User: The target is the cysteine-rich CPCC domain-containing protein from Chitinophaga pinensis.

Target sequence: MYDALSDAGHDDSDDIDDAERNRILREYLQHKIASYRNSFIEELLVSTLKSPIKITGVDVQLFPCPCCGYSTLKLSAEYFICAVCYWEDDGTVDKERISSVNGMSLGEGKVNFQRYGVVAEFLSEKADKDRFAKYYLSH

Starting binder: MNAKKIELDLPDEKLSEEEKEKYEDALYALLEVAMPDMKPSKRKEVFKKIKESDISIEKFNEKLNELLQ

Predicted complex (target, then binder):
């Protein structure tokens, strides 16, 4: 569930050299930050730089999570994990069909999200506290 | 392409040490929100590696914009 975060900073791949590790970390950070709402990044940079900041351009096109509706997925139905509710999008759209990778139906995932802010209660402790500010809610 | 861009008003001259620190703090803040579970000591170590030593200030704006792509 959190493997991408482990790869970014806690990787056990000690046999790759420092330059390659640094490149992997930079690409990971670029991917993560590019997916955030412009306003989230603006507010962060304004508070740090103490100067007005404006980000131009449009956000990367992200697909809505079928469980929570936040635009978090690089591609639909390709087993990407939603950064808001942590649903793994295996292409399930039927609310009553059990998703084997999630161990519950999409309907159950939606109820859990409304209750806990994530698809499973044990994830709430580990969930990114800023996730609702980082991503757009699709309609 | 609709890449994001940050527009900073950087002087043509070399930045002061104070200005350089502000921009490095901004880069660190981005690292912090992208890796919220990382321990502070590890995060500082990762930041050093990303800076790759003597960062040119003219390159700083490029680094921020690279992170937004």
């Amino acid at each position: 569930m959190y493997d991408a975060l482990s790869d970014a900073g806690h990787d056990d791949s000690d046999d790759i050299d420092d330059a390659e590790r640094n490149r992997i970390l930079r690409e990971y950070l670029q991917h993560k930050i590019a997916s955030y709402r412009n306003s989230f990044i603006e507010e962060l940079l304004v508070s740090t730089l103490k100067s007005p900041i404006k980000i131009t351009g449009v956000d990367v096109q992200l697909f809505p999570c079928p469980c929570c509706g936040y635009s978090t997925l690089k591609l639909s139905a390709e087993y990407f994990i939603c950064a808001v509710c942590y649903w793994e999008d295996d292409g399930t759209v039927d609310k009553e069909r059990i998703s084997s990778v999630n161990g519950m139906s999409l309907g159950e995932g939606k109820v859990n999200f409304q209750r806990y802010g994530v698809v499973a209660e044990f994830l709430s402790e580990k969930a990114d506290k800023d996730r609702f500010a980082k991503y757009y809610l699709s309609h | 392409m609709n890449a994001k861009k940050i527009e900073l008003d950087l002087p043509d001259e070399k930045l002061s040490e104070e200005e350089k620190e502000k921009y490095e703090d901004a880069l660190y803040a981005l690292l912090e929100v992208a890796m919220p579970d990382m321990k502070p000591s590890k995060r500082k170590e990762v930041f050093k590696k990303i800076k790759e030593s003597d960062i040119s200030i003219e390159k700083f704006n490029e680094k921020l914009n690279e992170l937004l792509q």

All structures and changes in binding here are predictions, not measurements.

In the first round, how would A34I change the binder's engagement? A34, in its first helix, touches target I33.

Model: It weakens predicted engagement, so the starting design remains the current lead. No reliable pose emerges; perhaps a branched side chain is too bulky here.

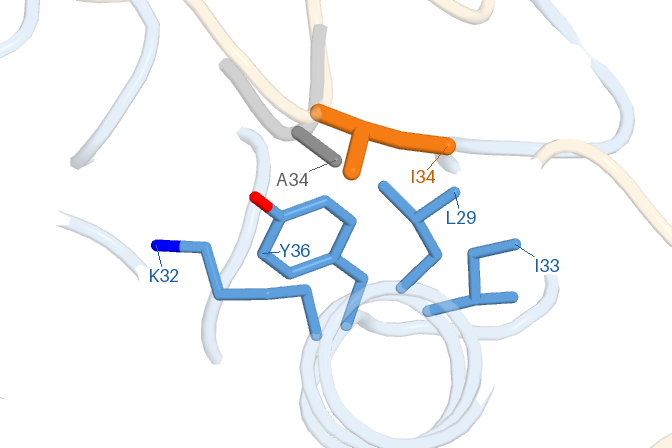
A34I near target L29, K32, I33 and Y36, with the old side chain gray, the new one orange and target residues blue. Each close-up shows one of several predicted models, with close polar atoms joined by dashes; some don't hold up in repeat predictions, and the text doesn't count them.

User: Does K4R/L68I make the binder stickier? K4, in the opening loop, hydrogen-bonds to target N38 and the A34 and Y36 backbone, touches I55 and pairs with D59. L68, in the third helix, touches target I41.

Model: Yes, it is predicted to be stickier and becomes the current lead. R4 keeps those partners and adds target G57 and a hydrogen bond to the I33 backbone, while I68 still meets I41. Arginine's extra donors may help, but neither swap is tested alone.

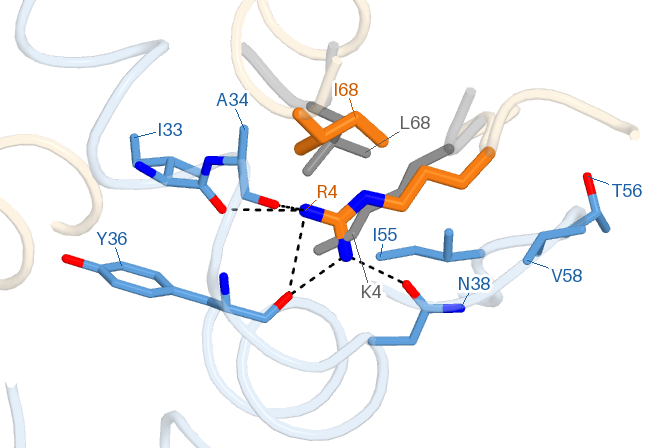
K4R/L68I with target I33, A34, Y36, N38 and I55.

User: Is L64G an improvement on the current lead? L64, in the third helix, rests against target L45.

Model: No, it is a large predicted step backward, with no dependable pose. Glycine probably leaves a hydrophobic gap and loosens the helix.

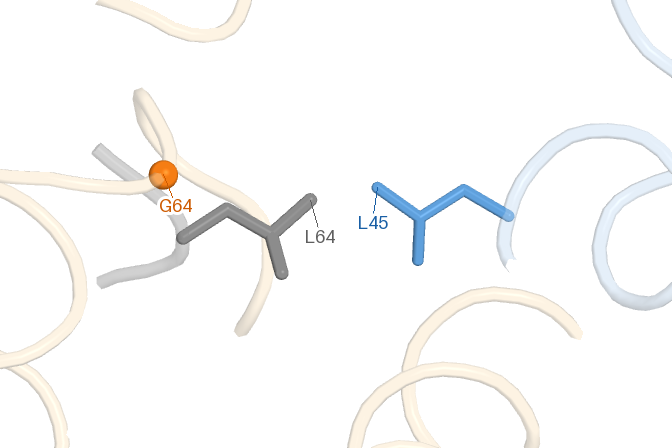
L64G beside target L45.

User: Should M38I/L67Q bind worse? Loop residue M38 has no steady partner, while third-helix L67 lies against target L29, Q30 and I33.

Model: Yes, far worse in the prediction. I38 reaches target Y2, but Q67 only grazes leucine's former partners. A polar amide may suit that largely greasy patch poorly, though either swap could contribute.

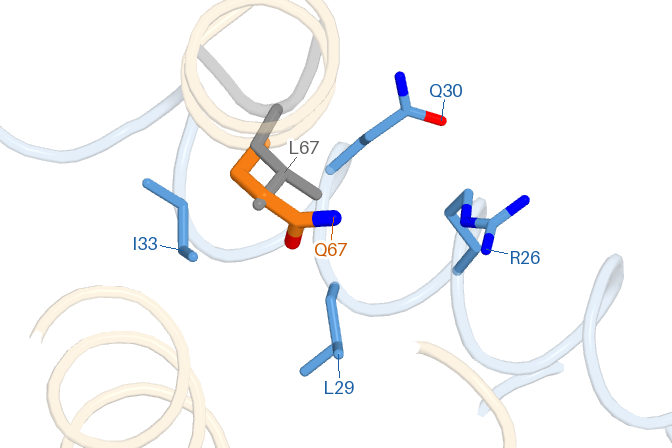
L67Q near target R26, L29, Q30 and I33.

User: Where does R4Y stand? R4 hydrogen-bonds to target N38 and nearby backbone, and forms a salt bridge with D59.

Model: Far behind the current lead in modelled binding, without a trustworthy pose. Tyrosine lacks the positive charge and flexible reach that lysine and arginine share, which likely matters here.

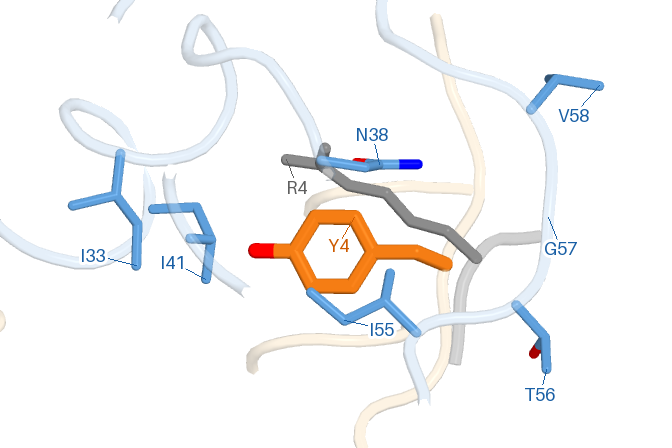
R4Y among target I33, N38, I55 and G57.

User: How would K22L change engagement? K22, in the first helix, leans on target L49.

Model: Predicted engagement is about unchanged, and the swap is not kept. L22 only skims target T48, L49 and K50, so its greasiness seems to find little use.

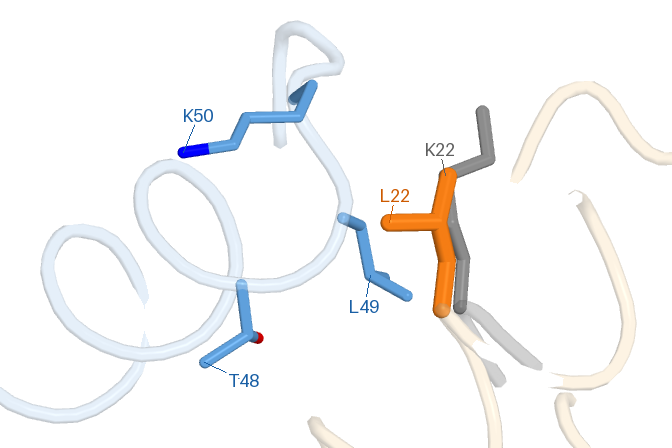
K22L near target T48, L49 and K50.

User: Does K5S make it stickier? Loop residue K5 hydrogen-bonds to target T56 through its backbone.

Model: No, about equally sticky by prediction, so K5 stays. S5 keeps the backbone pairing and hydrogen-bonds to target T56, suggesting that the main chain matters most here.

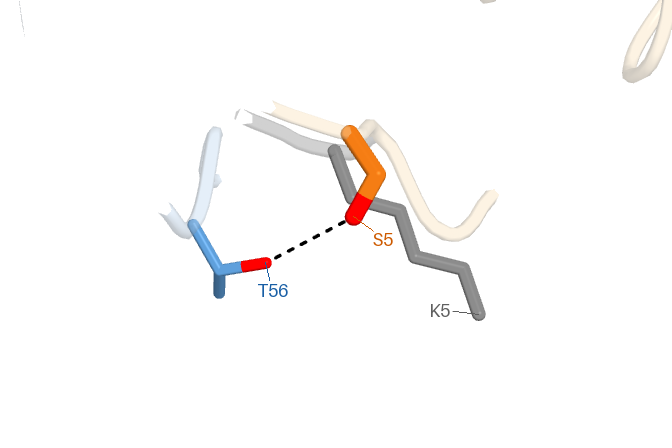
K5S beside target T56.

User: Is D25A/K49I an improvement? First-helix D25 brushes target T48, and second-helix K49 sits near target R21, another positive charge.

Model: Yes, a predicted improvement, and it becomes the current lead. A25 still hardly meets target T48, while I49 nestles against R21, N22 and L25, with a backbone hydrogen bond to N22. Trading repulsion for hydrophobic contact is a plausible reason, though the swaps are not separated.

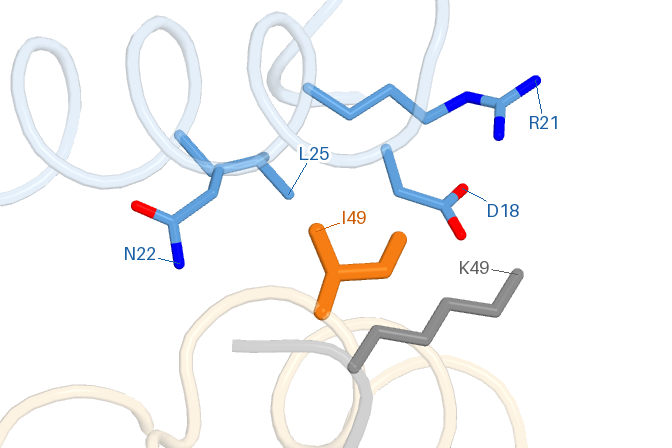
K49I near target D18, R21, N22 and L25.

User: Should I50T bind worse? I50, in the second helix, lies against target L25 and R26, and its backbone hydrogen-bonds to R26.

Model: Yes, it is expected to bind worse. T50 makes only glancing contact with target N22 and L29, probably being too small and polar to cover this surface.

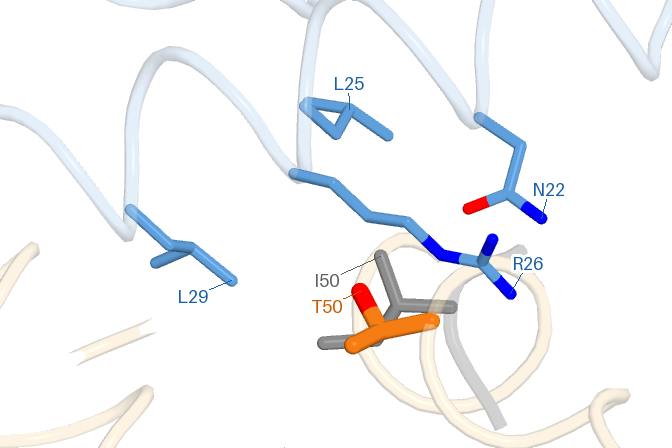
I50T near target N22, L25, R26 and L29.

User: Where does L27V/I49V stand? First-helix L27 grazes target R26, while I49 covers target R21, N22 and L25.

Model: Behind the current lead in the prediction. V27 has no steady partner, V49 loses target R21, and binder R4 loses its salt bridge. Both side chains shrink, so either could be responsible.

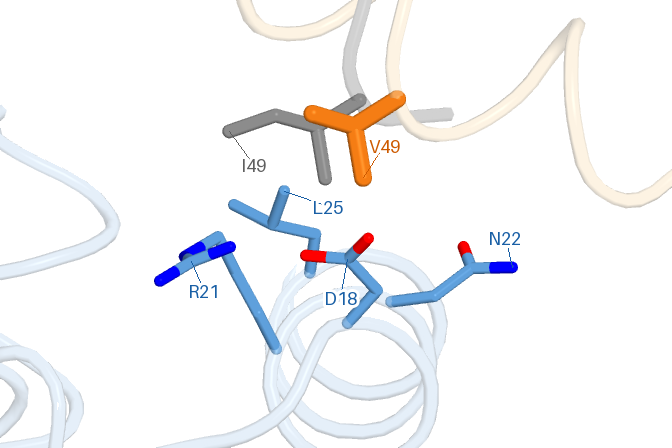
I49V near target D18, R21, N22 and L25.

User: How would A26M change engagement? A26, in the first helix, touches target L49.

Model: It strengthens predicted engagement, giving a new current lead. M26 reaches target L45 as well as L49, so the long, flexible side chain probably fills hydrophobic space that alanine leaves open.

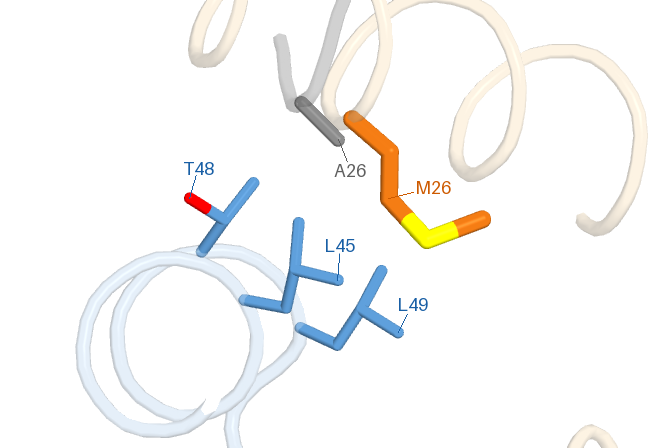
A26M beside target L45, T48 and L49.

User: Does V33A/V46I make it stickier? First-helix V33 touches target F40 and L44, and its backbone hydrogen-bonds to Y36 and K134. Second-helix V46 touches target L25.

Model: No, the modelled stickiness is about equal, and neither swap is kept. A33 loses target L44 but retains the rest, and I46 still meets L25. Both may be tolerated, or their effects may cancel.

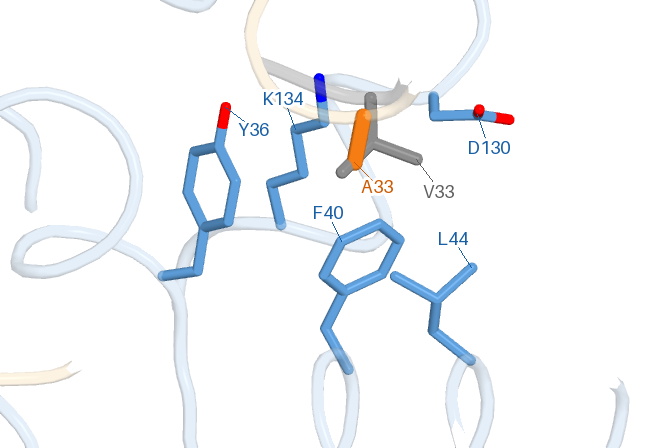
V33A near target Y36, F40, L44 and K134.

User: Is V33A/I50T an improvement? V33 has those same partners, while I50 now covers target L25, R26 and L29, with backbone hydrogen bonds to N22 and R26.

Model: No, it is a big step backward in predicted binding. A33 again loses target L44, and T50 holds only L25. I50T is the likelier cause, given its earlier result alone, but V33A may add to the loss.

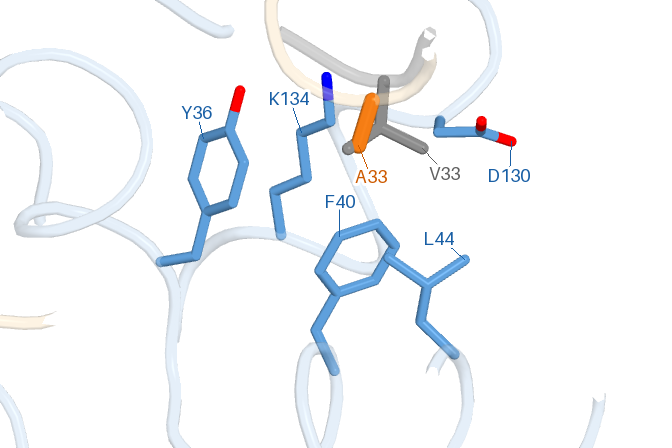
V33A with target Y36, F40, L44 and K134.

User: Should A3K/I50T bind worse? Loop residue A3 skims target T56 and G57, and I50 sits against target L25, R26 and L29.

Model: Yes, much worse, the prediction says. K3 stays as peripheral as alanine, while T50 keeps only target L25 and the backbone bond to R26. Lost hydrophobic cover at binder position 50 again seems likely to matter.

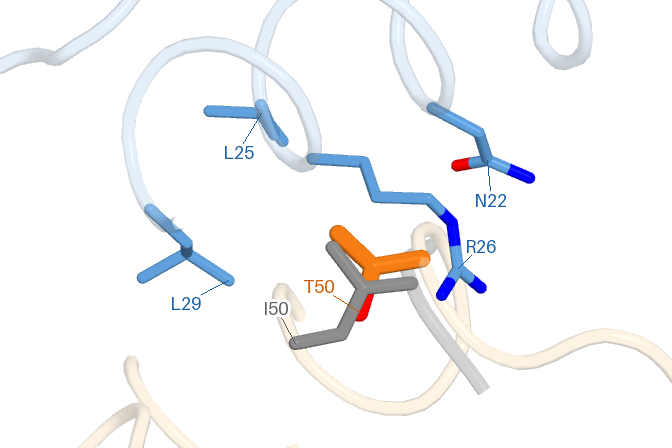
I50T beside target N22, L25, R26 and L29.

User: Where does R4Y/I6N stand? R4 has its hydrogen bonds and its salt bridge with target D59, and loop residue I6 touches target L45 and I55.

Model: It is computed to fall far behind, with no credible pose. Asparagine may fit that greasy pair badly, but R4Y is already very costly alone, so the share due to I6N is unknown.

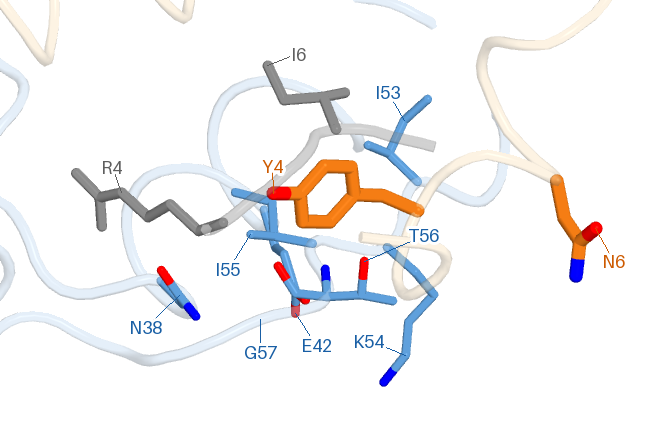
R4Y/I6N laid onto the earlier design's pose, near target N38, I53, I55 and T56.

User: How would L30W/L67Y change engagement? First-helix L30 touches target I33, and L67 touches target Q30.

Model: It greatly weakens predicted engagement, leaving the pose uncertain. The aromatic rings may crowd the target's helix, though neither is tested separately.

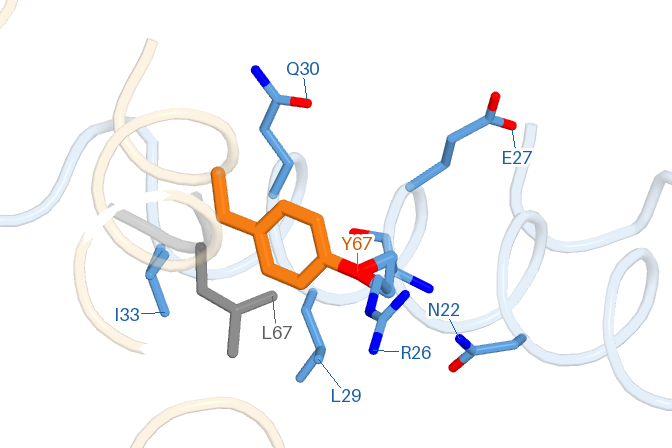
L67Y near target R26, L29, Q30 and I33.

User: Does E7K/Y23I make it stickier? Loop residue E7 pairs backbones with target K54 and hydrogen-bonds to T56. First-helix Y23 hydrogen-bonds to target R26.

Model: No, it is predicted to be far less sticky, and no convincing pose appears. K7 might repel target K54, and I23 has no hydroxyl to offer R26; either could matter.

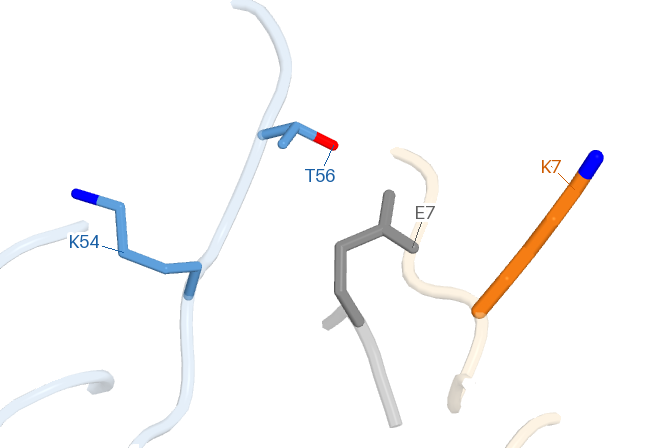
E7K laid onto the earlier design's pose, beside target K54 and T56.

User: Is L8I an improvement? Loop residue L8 lightly brushes target I53.

Model: No, it is roughly equal in the prediction and is not kept. I8 sits more snugly against target I53, but binder I49 and I50 each lose a backbone hydrogen bond, perhaps offsetting that.

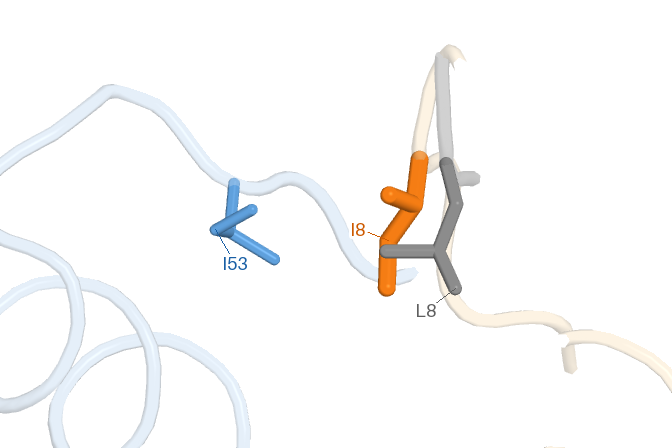
L8I beside target I53.

User: Which design is best overall, and what does this target want?

Model: The best carries K4R/D25A/A26M/K49I/L68I. It has a confidently modelled interface and far better predicted binding than the start.

Final binder: MNARKIELDLPDEKLSEEEKEKYEAMLYALLEVAMPDMKPSKRKEVFKIIKESDISIEKFNEKLNELIQ

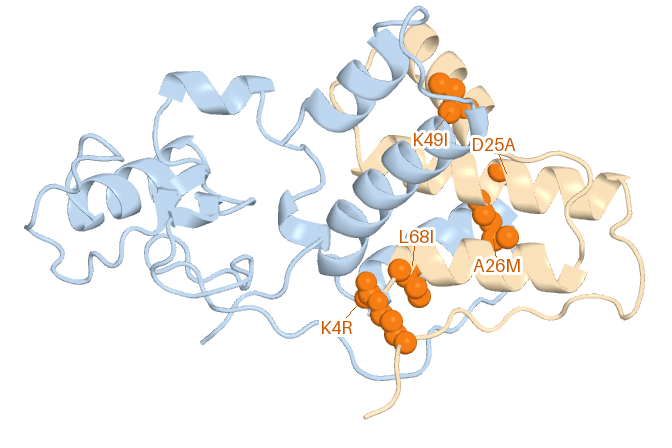
The final complex, with the target pale blue, the binder pale orange and side chains that differ from the start as orange spheres.

The predictions favor an opening loop that pairs its backbone with target K54, T56 and V58. Binder position 4 is best served by a long, positive hydrogen-bond donor, here arginine, reaching target N38, D59 and nearby backbone.

Along the target's helices, they favor well-fitted hydrophobic side chains: binder M26 against target L45 and L49, binder I49 and I50 around target L25, and binder L30 and I68 at target I33. They also favor keeping binder A34 small and retaining L64. Binder positions 5, 8 and 22 tolerate the swaps tried but gain nothing.

They disfavor tyrosine at binder position 4, isoleucine at 34, threonine at 50 and glycine at 64. Evidence from paired swaps is less certain, but it also counts against lysine at 49 beside target R21, glutamine at 67, aromatic rings at 30 and 67, and changing E7 and Y23 together.